A binder for this site on phosphoribosyl-ATP pyrophosphatase from Dechloromonas aromatica faces a mixed surface: helices bearing aliphatic, aromatic and charged side chains lie beside a polar loop. It has to cover the nonpolar patches while compensating the polar groups for the water they lose.

Target sequence: MSTHDILHRLSETLASRRHADPEKSYTAKLFSEGPDSILKKIGEECAELIMAAKDGKRLNIVWESTDVIYHVLVLLAFYGLSIEDVSQEMRRREGISGIDEKASRGTK

Starting minibinder, 78 residues: SLPGETPGELVYRVVELKLLGHAYRMLKADHKEQVPSLSPAKAARQERLIRQIPAAFKNGAPVPEIAKLVKELVDAQN

All structures, and all gains, losses and neutral effects described here, are computed estimates rather than measurements. Each variant is made from the best design so far, called the template, and compared with it.

## Variant 1: K18R/E33A

The K18R/E33A variant is likely to bind far more avidly than the starting design. In binder helix 1, R18 keeps the lysine's salt bridge to target D67 and its packing against W63 and T66. A33 still meets target K24 and S25, but gives up the glutamate's contact with Y26 and salt bridge to K29. Binder L19 also reaches target L10. These contacts do not show which change helps, and both enter the template.

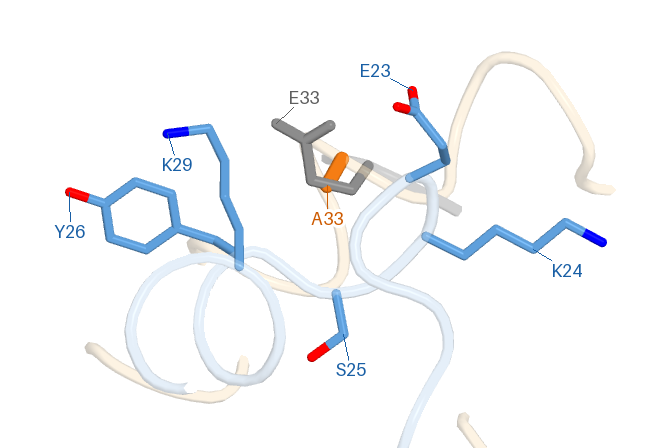
E33A, with the old side chain in gray, the new one in orange, and target E23, K24, S25, Y26 and K29 in blue. The close-ups each come from a single predicted structure, whose polar contacts are dashed; the text follows the consensus of the predictions, so the two can differ.

## Variant 2: K71Q

With K71Q, predicted binding improves over the template. The lysine, in binder helix 3, lies against target R9, whereas the glutamine only grazes it. Relief of repulsion between two positive charges is a plausible cause. Q71 is carried forward.

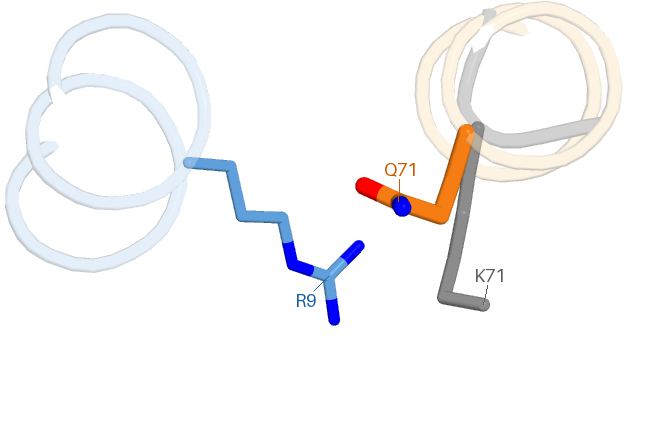
K71Q beside target R9.

## Variant 3: R18K/A33S

The computed consequence of R18K/A33S is preserved binding. K18 makes the same contacts as the arginine, and S33 adds a hydrogen bond to the backbone of target Y26 without net benefit. Unless the changes offset each other, either basic residue serves at position 18, suggesting that the first gain owes more to replacing E33. The template stays as it is.

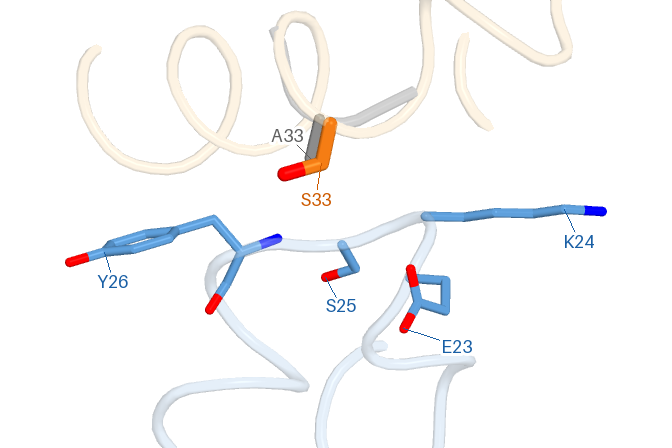
A33S with target E23, K24, S25 and Y26.

## Variant 4: L19Y

L19Y, applied to the template, is predicted to yield a much looser binder. L19 of helix 1 nestles among target I6, L7, L10 and T66, and the tyrosine variant cannot be placed reliably on the target. This largely aliphatic pocket probably lacks room for an aromatic ring and its hydroxyl. Leucine is retained.

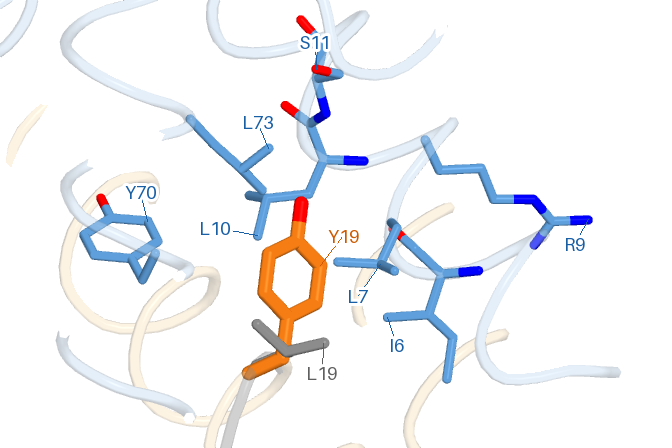
L19Y laid onto the earlier design's pose, with target residues including I6, L7, L10 and Y70.

## Variant 5: E16K/Q71A

Introducing E16K/Q71A leaves predicted affinity about the same. In helix 1, K16 trades the glutamate's hydrogen bonds to target T3 for one to the M1 backbone, while still resting on T3 and I6. A71 loses the marginal contact with target R9, and binder L19 slips off target L10. Position 16 appears tolerant of either charge, but neither change is adopted.

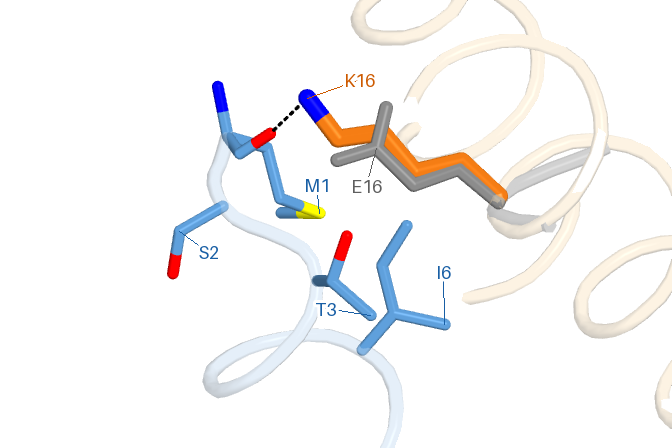
E16K with target M1, S2, T3 and I6.

## Variant 6: D30Q

The prediction for D30Q is a large setback. D30 of helix 1 forms a salt bridge with target R17 and hydrogen bonds to S25, T27 and the backbone of Y26 and T27. Glutamine bonds only to the backbone of target K24 and Y26, and nearby packing thins. A new bond from binder Q34 to the target K24 backbone does not compensate. A short carboxylate seems to suit this loop, and D30 stays.

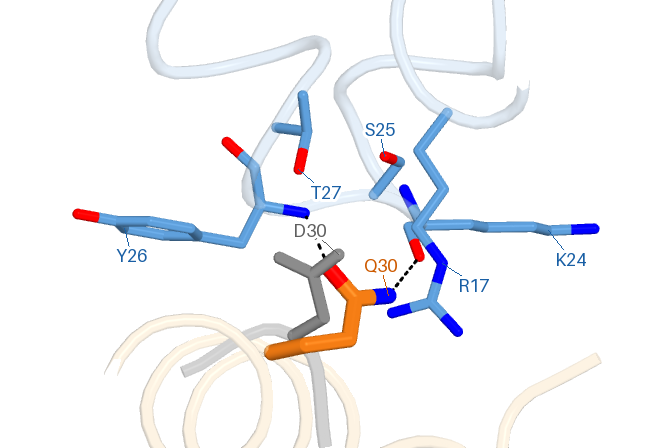
D30Q with target R17, K24, S25, Y26 and T27.

## Variant 7: H22N/A67D

The H22N/A67D variant is likely to bind far less avidly than the template. N22 in helix 1 keeps the histidine's hydrogen bond to target D67 and contact with Y70. The new aspartate in helix 3 still touches target M1 and even gains a salt bridge to R9. Binder L19 loses target L10, but it also does so in neutral variant 5, so the contacts leave this result unexplained. Both changes are dropped.

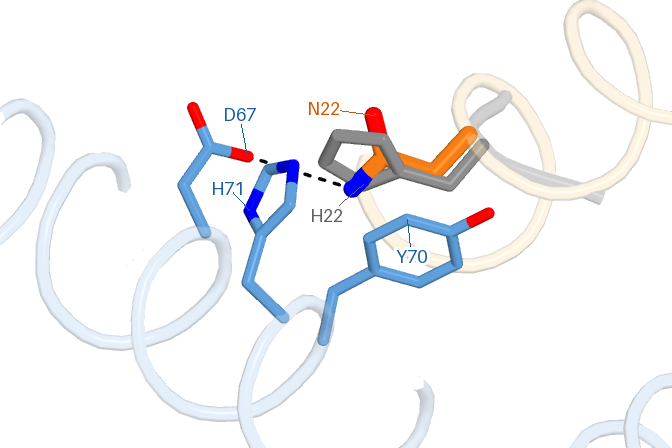
H22N with target D67, Y70 and H71.

## Variant 8: R18V/L20D

With R18V/L20D, modelled binding deteriorates sharply, and no dependable complex emerges. Valine cannot reproduce the salt bridge from R18 to target D67, while aspartate puts a charge where L20, also in helix 1, covers target I6. Either change could be responsible, and the template keeps both original residues.

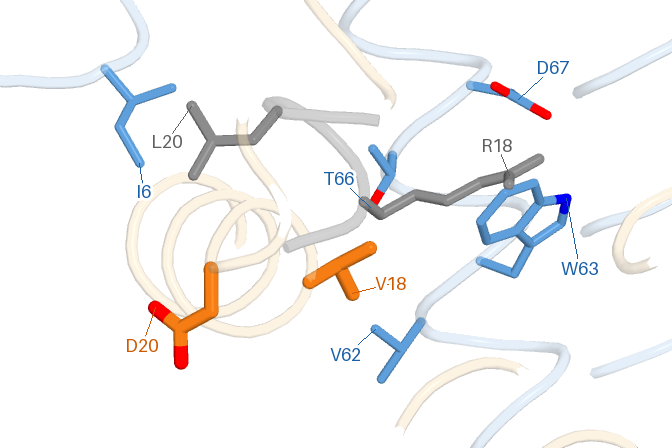
R18V/L20D with target I6, V62, W63, T66 and D67.

## Variant 9: V15R/L27Y

The expected consequence of V15R/L27Y is greatly weakened binding. Both helix 1 residues make only glancing contact in the template, V15 with target T3, V62 and T66, and L27 with target T13 and R17. The variant has no well-defined binding mode and is discarded. Lightly contacting positions may still have little room for larger side chains.

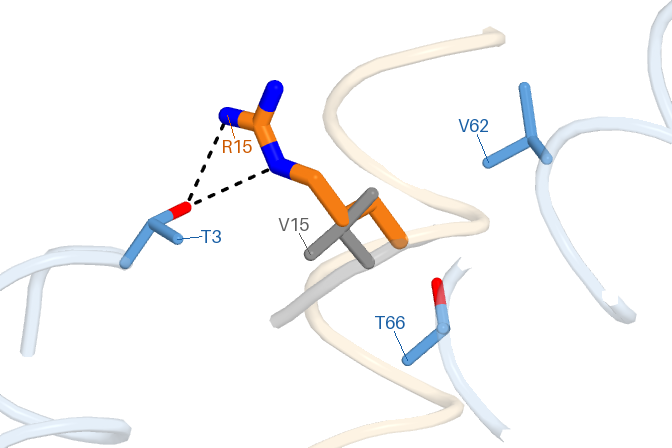
V15R with target T3, V62 and T66.

## Variant 10: Y12E

Applied to the template, Y12E yields a binder predicted to be tighter. Tyrosine and glutamate at this helix 1 position both just brush target T3, so the contacts offer no clear explanation. A negative charge may be favorable near the target's amino terminus. E12 joins the template.

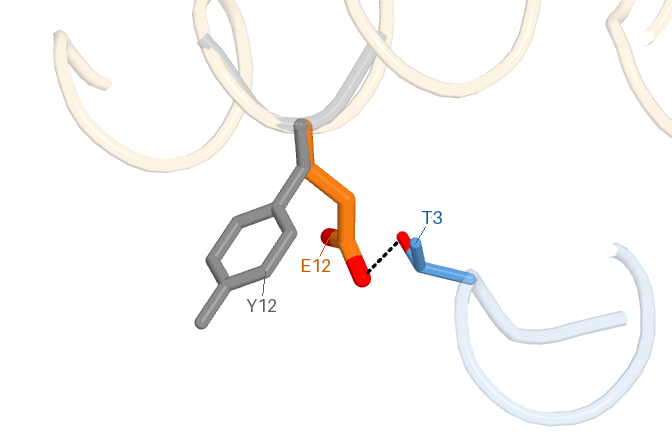
Y12E beside target T3.

## Variant 11: D30L/V74A

Introducing D30L/V74A greatly lowers computed affinity and leaves the binder's placement uncertain. Leucine can supply neither the salt bridge from D30 to target R17 nor its hydrogen bonds to the loop. V74 in helix 3 only skims target T13, so D30L is the likelier cause, consistent with D30Q. Neither change is kept.

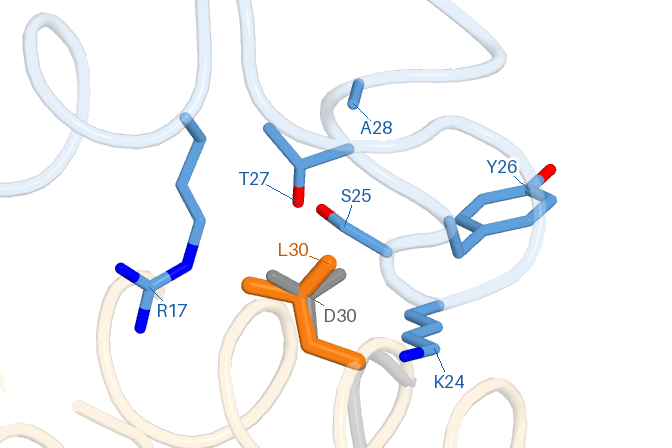
D30L superimposed on the earlier design's pose, with target R17 and K24 through A28.

## Variant 12: G21E/A33Q

G21E/A33Q amounts to a predicted improvement. In helix 1, G21 has no persistent target contact, whereas E21 lightly touches target W63 and may also stiffen the helix relative to glycine. Q33 keeps the alanine's contacts with target K24 and S25, adds Y26, and hydrogen bonds to the P22 backbone. This variant alone cannot apportion the gain, and both changes are carried forward.

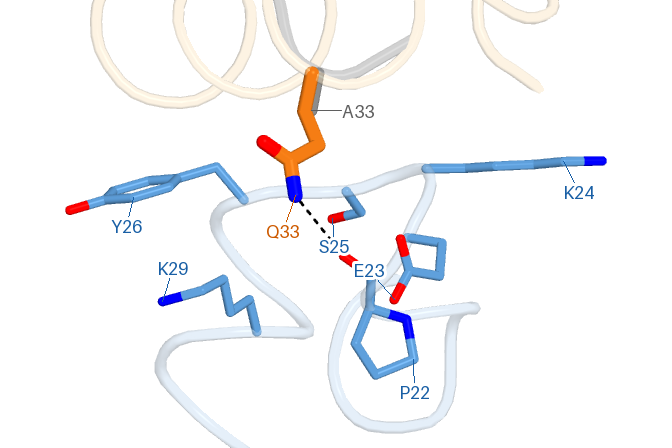
A33Q with target P22 through Y26 and K29.

## Variant 13: L19Y/V63W

The L19Y/V63W variant is expected to bind much less avidly than the template, and no credible arrangement with the target is found. Tyrosine again replaces the leucine seated among target I6, L7, L10 and T66. Tryptophan adds bulk in helix 3, where V63 grazes target I6. Because L19Y is already damaging alone, V63W can only be said not to rescue it. The template is unchanged.

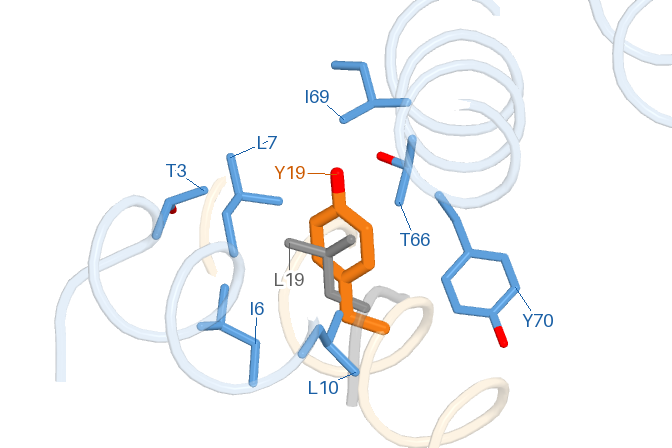
L19Y among target residues including I6, L7, L10, T66 and Y70.

## Variant 14: E21D/D30E

With E21D/D30E, predicted binding falls far below the template's. D21 no longer reaches target W63. E30 preserves the aspartate's salt bridge and hydrogen bonds, but the surroundings shift: binder M26 loses target T27 and binder Q34 loses target K24, while binder V74 and N78 gain bonds to target R17. The extra methylene may displace the helix, or aspartate at 21 may destabilize it. The contacts do not settle the cause, and the pair is rejected.

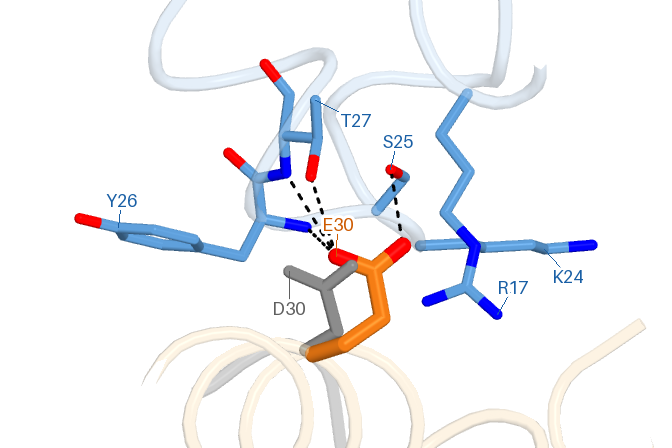
D30E with target R17, K24, S25, Y26 and T27.

## Variant 15: Q33A

The modelled consequence of Q33A is preserved binding. Alanine retains only target S25, giving up K24, Y26 and the hydrogen bond to P22. Those contacts therefore seem dispensable, which points to G21E as the main contributor in variant 12. The template keeps Q33.

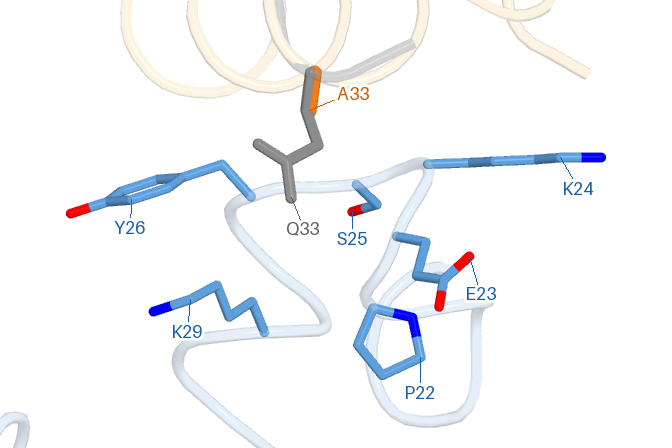
Q33A with target P22 through Y26 and K29.

## Variant 16: A29P/Q77H

A29P/Q77H, applied to the template, is expected to yield a far looser binder, with no reliable bound structure. A29 rests on target Y26, and proline here probably distorts helix 1 immediately before D30. Histidine may also forfeit the hydrogen bond from Q77 in helix 3 to target R17. The effects cannot be separated, and both changes are set aside.

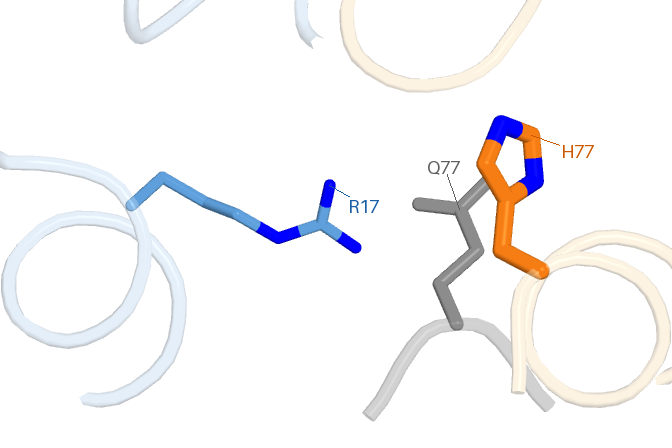
Q77H beside target R17.

## Variant 17: R18F

Introducing R18F sharply lowers predicted affinity, and the complex can no longer be modelled with confidence. Phenylalanine might in principle stack on target W63, but it cannot replace the arginine's salt bridge to D67. Together with the tolerance of lysine, this suggests a need for a flexible chain ending in a positive charge. R18 remains.

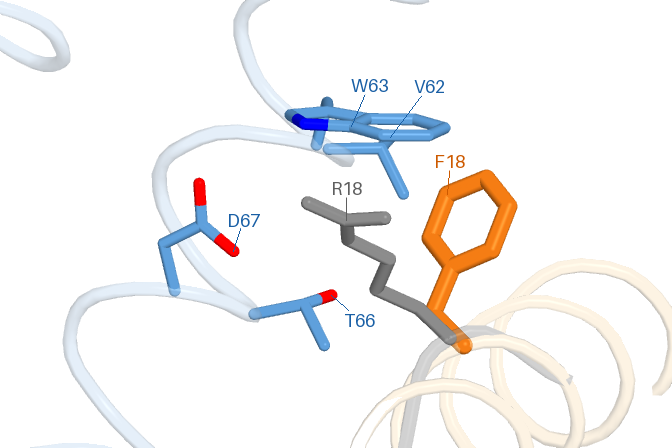
R18F with target V62, W63, T66 and D67.

## Variant 18: E16Q/Q34A

The computed result for E16Q/Q34A is an improvement. Q16 still hydrogen bonds to target T3 and lies against T3 and I6, but its backbone partner shifts from T3 to M1. Farther along helix 1, A34 maintains contact with target K24, which binder S37 now also reaches, perhaps because the smaller residue allows a closer approach. Either change may contribute, and both enter the template.

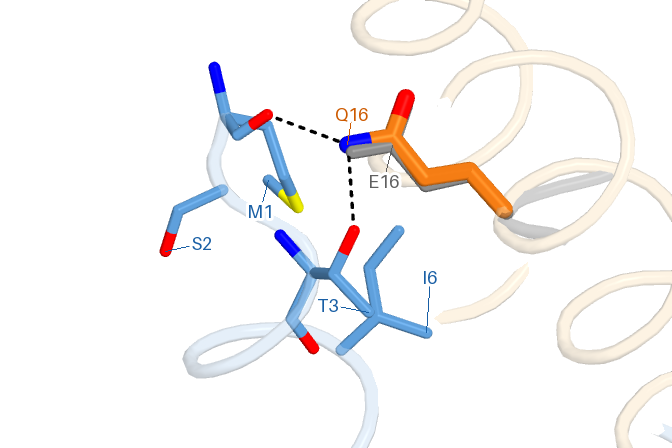
E16Q with target M1, S2, T3 and I6.

## Variant 19: R18V/D30H

The R18V/D30H variant is likely to bind far less avidly than the template, and its position on the target is unresolved. It removes the binder's salt-bridge partners for both target D67 and R17, and the bulkier histidine is unlikely to reproduce the aspartate's bonds to the loop. Neither change is adopted.

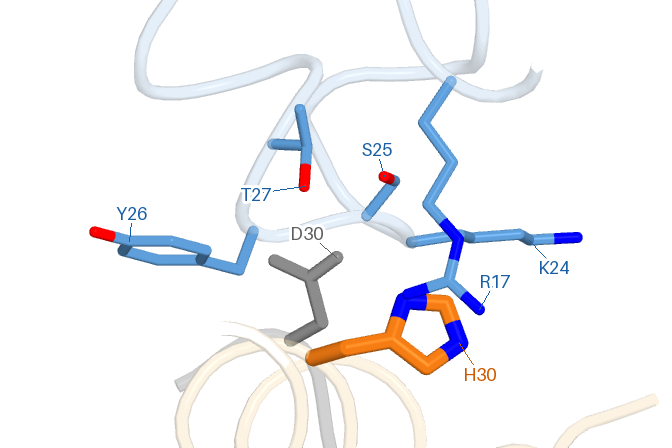
D30H with target R17, K24, S25, Y26 and T27.

## The resulting design

The best design overall is variant 18, which is predicted to bind far better than the start and differs from it by Y12E/E16Q/K18R/G21E/E33Q/Q34A/K71Q. Its interface is modelled with confidence and includes a hydrogen bond from binder E12 to target T3.

Final sequence: SLPGETPGELVERVVQLRLLEHAYRMLKADHKQAVPSLSPAKAARQERLIRQIPAAFKNGAPVPEIAKLVQELVDAQN

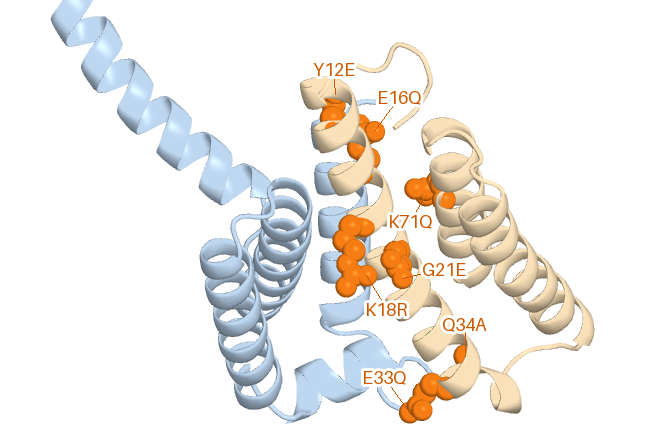
The whole final complex, with the target in pale blue, the binder in pale orange, and side chains that differ from the start as orange spheres.

The predictions favor an interface carried by binder helix 1, most clearly through three positions. Position 18 calls for arginine, or probably lysine, to cross target W63 and pair with D67. Position 19 suits leucine, against target I6, L7 and T66. Position 30 favors aspartate, which links target R17 with S25, Y26 and T27; every variant replacing it fares much worse. Binder L20, H22, M26, A29 and Q77 supply further contacts, although none is tested alone.

Around this core, the predictions favor glutamate at binder position 12 and probably 21, a neutral residue at 71 opposite target R9, and Q16 together with A34. Position 33 accepts alanine or glutamine. They disfavor aromatic replacements at 18 and 19 and, on the less direct evidence of paired changes, added bulk at 15 and 27, a charge at 20, proline at 29, and the combination H22N/A67D.